Engineer: The binder covers a helical patch of a Porphyromonas DUF721 domain-containing protein, where hydrophobic side chains lie beside arginines.

The target sequence is: MRRSEPQRLGALLKNLIEEEPELAQGLYRERAIAFFWERFAPIRPFVRDIFFRNNTLHIQLRSSAAAQTISDQKENIMQLINQELHYRVIEEIRIF

The starting antibody Fv is: VH: EVTLKESGPALVKPTQTLTLTCTFSGFSLSTLFVMVGWIRQPPGKALEWLANIAVGDLKAYNPSLKNRLTISKDTSKNQVVLTMTNMDPVDTATYYCARTDYRGMSVWGQGTMVTVSS VL: DIQMTQSPSSLSASVGDRVTITCLASEDIDGALAWYQQKPGKAPKLLIYAADKLESGVPSRFSGSGSGTDYTLTISSLQPEDFATYYCQQGDSYPWTFGGGTKVEIK

Modelled complex:
């Protein structure tokens, strides 16, 4: 029985963080955005853009109503993503 | 156990407004991971997505039916309500509500048949 | 709107046959595709999500594959209980849209 891909990738990234920390950070950020799109697929049409600037995840919404709703949930979003990656890739979420 | 059940009238006259209620249990609309959606299926035809509602007032509608659909929720009763105005015989269908999550429409109600005729 | 073209519209096969149903999206949907099974008089049931991931409790004879615009549902050894209509659905963008369905009849 094969191990799941997320579990294998997590182990690889953990080893990489000790040897190539800047590369590992970049890969964690890409993984975080991919996980966001996968896990939050139903809300995808409300999102205009999502990107990192340093350790801050920026989420741009298509309306002020969506921005308020997502802002109310940002702690839950951050906790879910960081827990899934077993790494604190997101230190702050900025909604606009 | 997650369950959903549709309720509303079985017969509606043309031009009237249809009101359907989805009563659900085993989950809540308290996070962004879960939505409740409405889907319909005319007899012998394919499925058509109508609307989704999530936490807060996050909503989406099928644009082919825009201005006819309104979705709302009552979180204290674990209910979602869909209204559809100006009903026509072509709107005759089975109407489903479903829990929508990252997998898609993962749990469906049994459906309720709505006939639109004079 | 993303149109989903499903083929064939119907098929007949024998128990034990390998059955393949295809779904073509009018635009790239990046693997955001689900497959549903619907038996007469019943609500649809989720089989496959994210193009190739099997929903819990679904028999392993069901599998999904594909990427971009082309997707496939395969039943490796058709069973009598697999008589149903199958629908694909894209979840990449609103409105979410379904294929026209494939009715599978057992000989």
């Amino acid at each position: 029985m094969r191990r799941s891909e997320p579990q294998r990738l997590g182990a690889l990234l953990k080893n990489l963080i000790e040897e190539e920390p800047e590369l590992a950070q970049g890969l964690y950020r890409e993984r975080a955005i991919a996980f966001f799109w996968e896990r939050f697929a139903p809300i995808r049409p409300f999102v205009r853009d999502i990107f990192f600037r340093n350790n801050t995840l920026h989420i741009q919404l298509r309306s002020s109503a969506a921005a308020q709703t997502i802002s109310d949930q940002k702690e839950n979003i951050m906790q879910l993503i960081n827990q899934e990656l077993h790494y604190r890739v997101i230190e702050e979420i900025r909604i606009f | 156990e997650v369950t959903l059940k549709e309720s509303g009238p079985a017969l509606v006259k043309p031009t009237q407004t249809l009101t359907l209620t989805c009563t659900f249990s085993g989950f809540s609309l308290s996070t962004l991971f879960v939505m409740v959606g409405w889907i319909r299926q005319p007899p012998g035809k394919a499925l058509e997505w109508l609307a989704n509602i999530a936490v807060g007032d996050l909503k989406a509608y099928n644009p082919s039916l825009k201005n006819r659909l309104t979705i709302s929720k009552d979180t204290s009763k674990n209910q979602v309500v869909l209204t559809m105005t100006n009903m026509d015989p072509v709107d005759t269908a089975t109407y489903y509500c479903a829990r929508t999550d990252y997998r898609g429409m993962s749990v469906w109600g049994q459906g309720t048949m709505v006939t639109v005729s004079s | 709107d993303i149109q989903m073209t499903q083929s064939p519209s119907s098929l007949s096969a024998s128990v034990g046959d390998r059955v393949t149903i295809t779904c073509l999206a009018s635009e790239d949907i990046d693997g955001a595709l689900a497959w549903y099974q619907q038996k007469p008089g019943k609500a649809p049931k989720l089989l496959i999500y994210a193009a190739d991931k099997l929903e819990s409790g679904v028999p392993s004879r069901f599998s999904g594959s594909g990427s971009g615009t082309d997707y496939t549902l395969t039943i490796s050894s058709l069973q009598p209980e697999d008589f149903a209509t199958y629908y694909c659905q894209q979840g990449d963008s609103y409105p979410w849209t379904f294929g026209g369905g494939t009715k599978v009849e057992i000989k």

How do they meet?

Analyst: Every structure and binding outcome here is a prediction, with nothing measured. Numbering runs sequentially along each chain; H: and L: mark the binder's heavy and light chains, and unprefixed residues are the target's.

H:L32 and H:F33 lie against F40 and its neighbours, while H:M35 covers P42 and I43. H:L58, H:A60 and L:Y94 gather around F46. H:Y102 rests on R39, and L:D92 forms a salt bridge with R44.

Engineer: What happens with H:T31S and H:M35Y in CDR-H1?

Analyst: H:T31 grazes Q73, and H:M35 sits on P42 and I43. The mutant is predicted to be damaging. It yields no reliable pose, so I can only suggest that a rigid tyrosine fits less easily than flexible methionine.

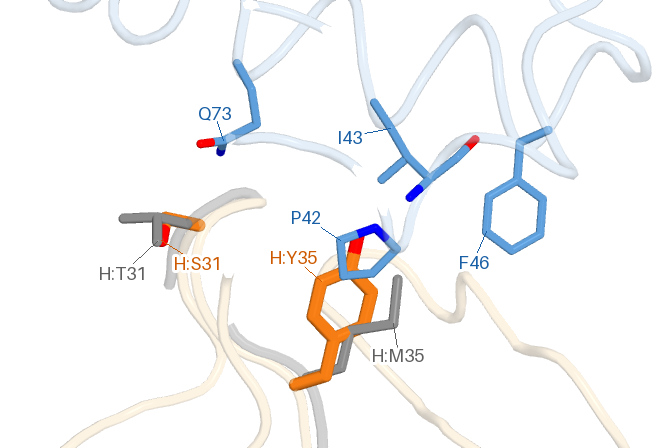
H:M35Y and H:T31S are shown near P42, I43, F46 and Q73, with old side chains gray, new ones orange and target residues blue. Each close-up shows one of several predicted models, with close polar atoms joined by dashes; the discussion ignores those that don't recur across predictions.

Engineer: And H:S30T with H:L58F?

Analyst: H:S30 in CDR-H1 brushes Q73; H:L58 in CDR-H2 nestles against F46, A66 and T69. This pair is predicted to be damaging. The binder's placement is uncertain, though the ring may be too bulky for the leucine's site.

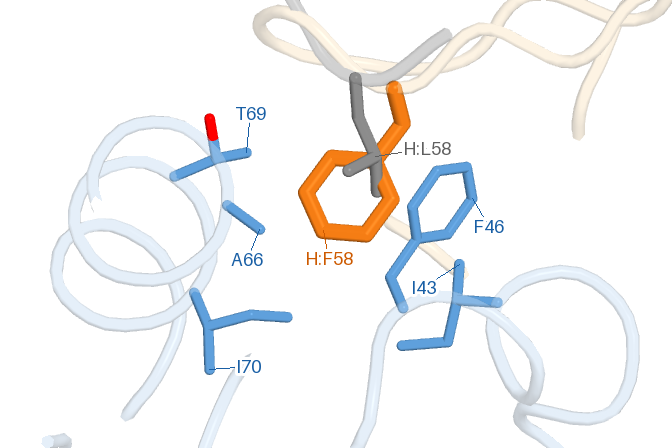
H:L58F is shown with I43, F46, A66, T69 and I70.

Engineer: What about H:K59F with L:Y94L?

Analyst: H:K59 in CDR-H2 just reaches F46, while L:Y94 in CDR-L3 lies on P45 and F46. Replacing both is predicted to be damaging, so the starting design remains the current lead. No dependable pose emerges, but leucine may lack the flat face that suits proline and phenylalanine rings.

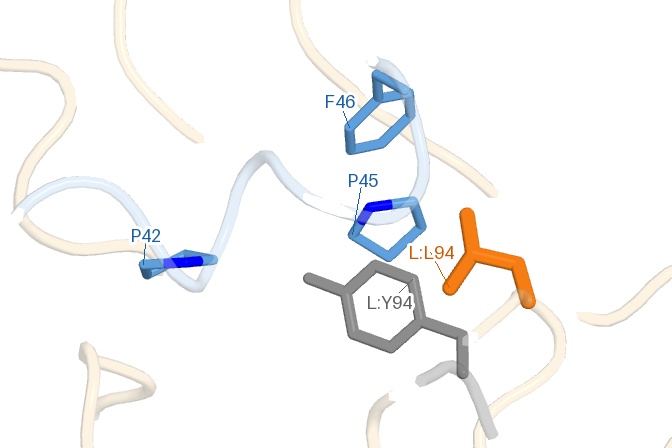
L:Y94L appears beside P42, P45 and F46.

Engineer: How about H:V55I with L:Y94F?

Analyst: H:V55 in CDR-H2 skims T69 and Q73, and L:Y94 covers P45 and F46. The mutant is predicted to be advantageous and becomes the current lead. Both new residues keep those contacts. Elsewhere, H:F33 gains packing against R39, L:W96 against P45, and L:D30 forms a salt bridge with R44. Dropping the hydroxyl while keeping the ring may let the light chain settle closer, though the isoleucine could contribute too.

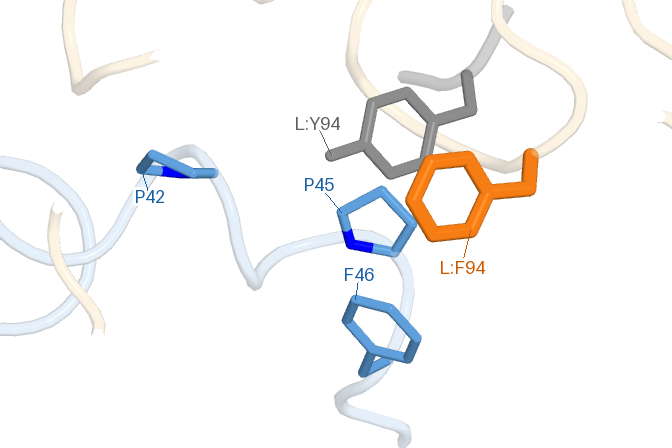
L:Y94F appears beside P42, P45 and F46.

Engineer: What do H:Y102S and L:A32S do on that background?

Analyst: H:Y102 in CDR-H3 now only brushes E38, R39, A41 and P42, and L:A32 in CDR-L1 grazes R44. Together the substitutions are predicted to be advantageous, and both carry forward. H:S102 fits against R39, L:S32 hydrogen-bonds to R44, and H:T100 gains contact with P42. A smaller residue may let the heavy loop approach while the light-chain hydroxyl gives arginine another partner, but their shares cannot be separated.

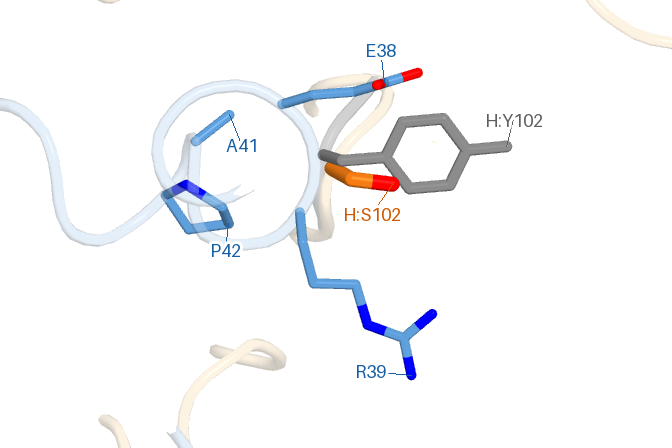
H:Y102S is drawn with E38, R39, A41 and P42.

Engineer: And H:D101N with L:W96R?

Analyst: H:D101 in CDR-H3 lightly touches P42; L:W96 in CDR-L3 rests on P45. This change is predicted to be severely damaging, with no trustworthy pose. Removing an acid and adding a positive charge plausibly sits badly near R39 and R44, and P45 loses an aromatic partner.

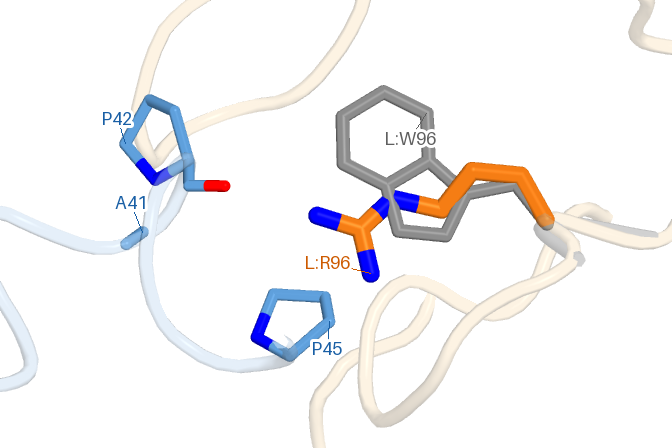
L:W96R is overlaid on the earlier design's pose, near A41, P42 and P45.

Engineer: What about H:D57N and H:L58T in CDR-H2?

Analyst: H:D57 skims T69, and H:L58 contacts F46, A66 and T69. The mutant is predicted to be strongly damaging. Its pose is unresolved, but threonine is probably too short and polar to replace leucine there.

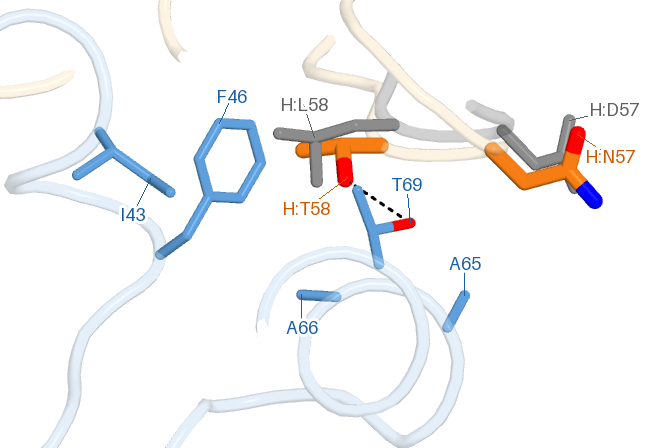
H:L58T and H:D57N are shown with I43, F46, A65, A66 and T69.

Engineer: How do H:M35F and H:A60F fare?

Analyst: In the current lead, H:M35 spans P42, I43 and F46, and H:A60 in CDR-H2 meets F46. The two phenylalanines are predicted to be highly damaging. They touch the same target residues, so the contacts don't explain it; crowding around F46 is one possibility.

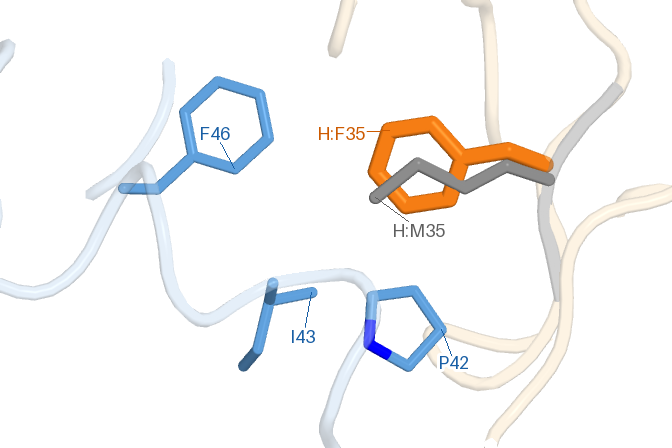
H:M35F is drawn against P42, I43 and F46.

Engineer: And H:L58F paired with L:S93D?

Analyst: H:L58 lies on F46, A66 and T69, while L:S93 in CDR-L3 grazes P45. This pairing is predicted to be strongly damaging. The ring additionally reaches I43 and I70, and the aspartate still grazes P45, but H:L32 loses I77. The larger residue may displace neighbouring packing, which would fit both H:L58F mutants, although neither isolates it.

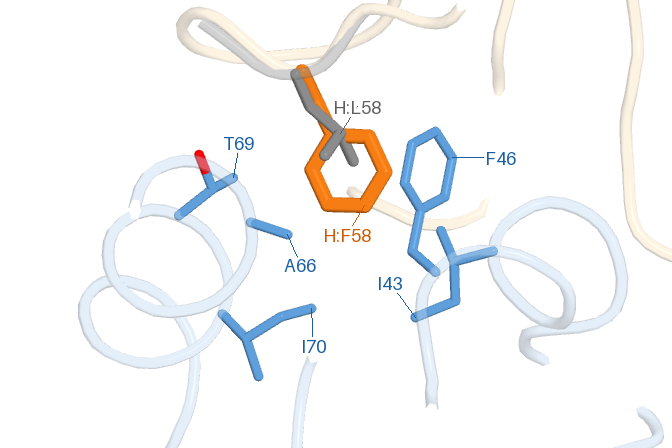
H:L58F appears among I43, F46, A66, T69 and I70.

Engineer: What comes of L:D30A with L:F94M?

Analyst: L:D30 in CDR-L1 makes a salt bridge with R44, and L:F94 covers P45 and F46. Exchanging them is predicted to be severely damaging. Alanine has no stable contact, and methionine keeps only P45. The L:S32 hydrogen bond also disappears, as does the packing by H:T100 and H:S102. Losing both the charge and the ring seems to loosen the wider interface.

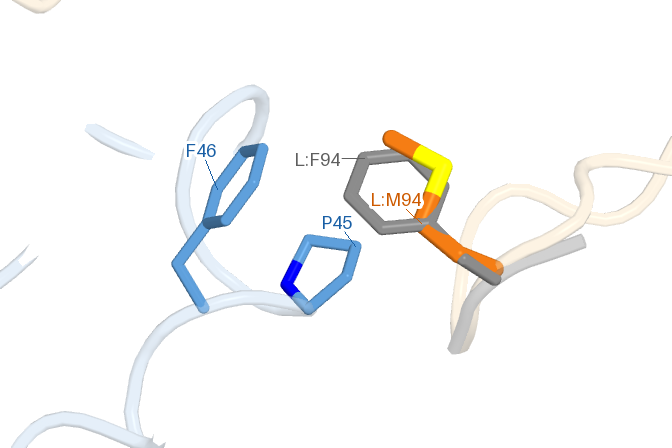
L:F94M is shown beside P45 and F46.

Engineer: What about L:G91H and L:D92F in CDR-L3?

Analyst: L:G91 brushes R44 and P45, and L:D92 pairs with the charge of R44. The mutant is predicted to be damaging. Histidine brushes only P45, and phenylalanine lies against R44 with no salt bridge. H:T100, H:S102 and L:S32 lose their contacts here too, suggesting that nonpolar packing is a poor replacement for an acid beside this arginine.

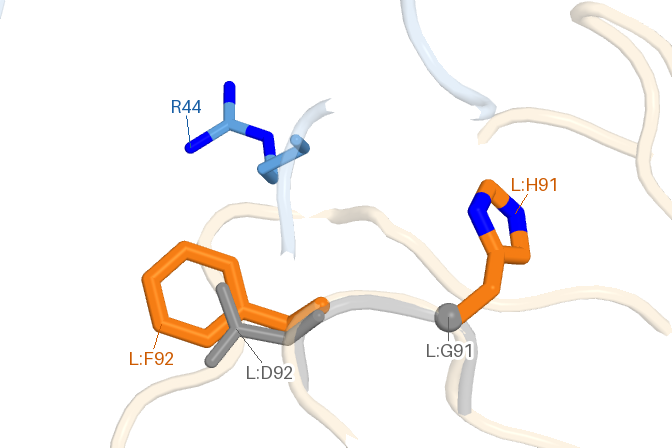
L:D92F and L:G91H are drawn with R44.

Engineer: And H:S102H with L:F94L?

Analyst: H:S102 sits against R39, and L:F94 against P45 and F46. The combination is predicted to be highly damaging, and the binder cannot be placed with confidence. It fits a preference for a ring at L:94, though histidine might also crowd CDR-H3.

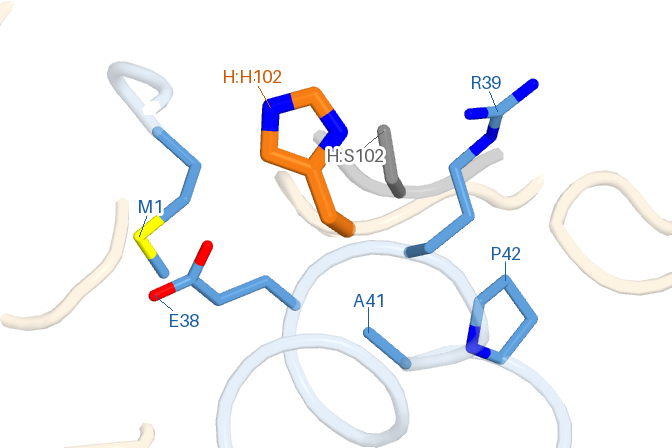
H:S102H appears near E38, R39, A41 and P42.

Engineer: How do H:D101E and H:S102D in CDR-H3 turn out?

Analyst: H:D101 just reaches P42, and H:S102 rests on R39. These substitutions are predicted to be strongly damaging. Yet glutamate keeps the light touch on P42, and aspartate keeps the R39 packing while adding a salt bridge to it. The contacts leave this unexplained; perhaps stripping water from the acids costs more than the bridge returns.

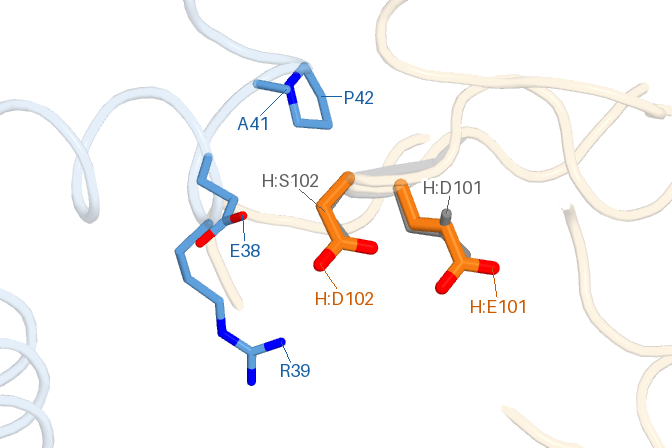
H:S102D and H:D101E are shown with E38, R39, A41 and P42.

Engineer: What about H:A60M with L:S93M?

Analyst: H:A60 meets F46, and L:S93 skims P45. The pair is predicted to be damaging. Neither methionine finds a new partner, so the added bulk may bring a cost without a return.

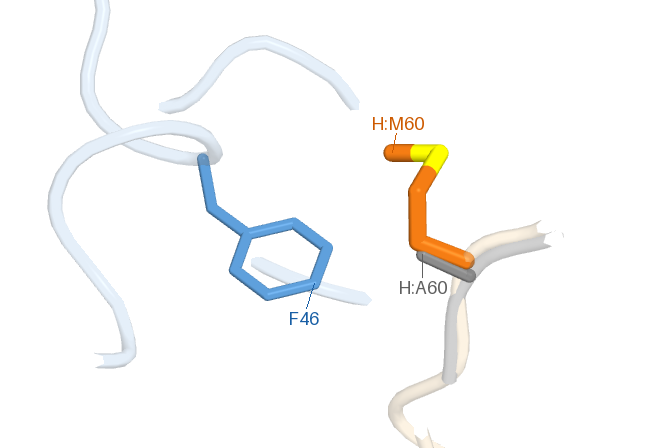
H:A60M is drawn beside F46.

Engineer: And H:V34I with L:W96Y?

Analyst: H:V34 in CDR-H1 has no consistent target contact, while L:W96 lies on P45. This mutant is predicted to be advantageous and becomes the current lead. Isoleucine likewise stays off the target, and tyrosine keeps P45, so the contacts don't reveal why. A smaller ring may fit better, or isoleucine may support its loop from within.

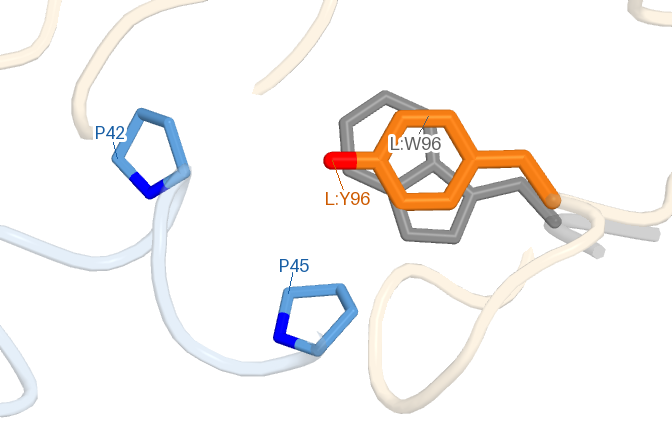
L:W96Y appears with P42 and P45.

Engineer: Which design comes out best overall?

Analyst: That one, carrying H:V34I, H:V55I, H:Y102S, L:A32S, L:Y94F and L:W96Y. It is predicted to be far better than the start, with moderate confidence in the modelled interface.

Its sequence is: VH: EVTLKESGPALVKPTQTLTLTCTFSGFSLSTLFIMVGWIRQPPGKALEWLANIAIGDLKAYNPSLKNRLTISKDTSKNQVVLTMTNMDPVDTATYYCARTDSRGMSVWGQGTMVTVSS VL: DIQMTQSPSSLSASVGDRVTITCLASEDIDGSLAWYQQKPGKAPKLLIYAADKLESGVPSRFSGSGSGTDYTLTISSLQPEDFATYYCQQGDSFPYTFGGGTKVEIK

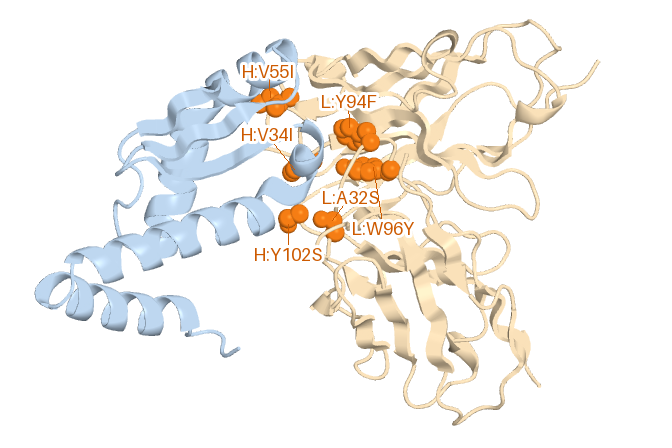
The whole final complex shows the target in pale blue, the binder in pale orange and side chains that differ from the start as orange spheres.

Engineer: So what does this target want from a binder?

Analyst: The predictions favor closely fitted hydrophobic packing, with polar partners for R44. On the heavy chain, that means H:L32 and H:F33 against F40, flexible H:M35 across P42, I43 and F46, and medium-sized H:L58 against F46, A66 and T69. Compact, neutral H:T100 and H:S102 meet P42 and R39. On the light chain, they favor aromatic L:F94 and L:Y96 over P45, while the acids L:D30 and L:D92 and the hydroxyl of L:S32 surround R44.

Because substitutions come in pairs, each single-position preference is an inference. With that caution, the predictions argue against rings at H:35 or H:58, a short polar residue at H:58, bulk at H:60 and extra acid at H:102. They also disfavor a nonaromatic residue at L:94, a positive charge at L:96 and removing either acid from R44.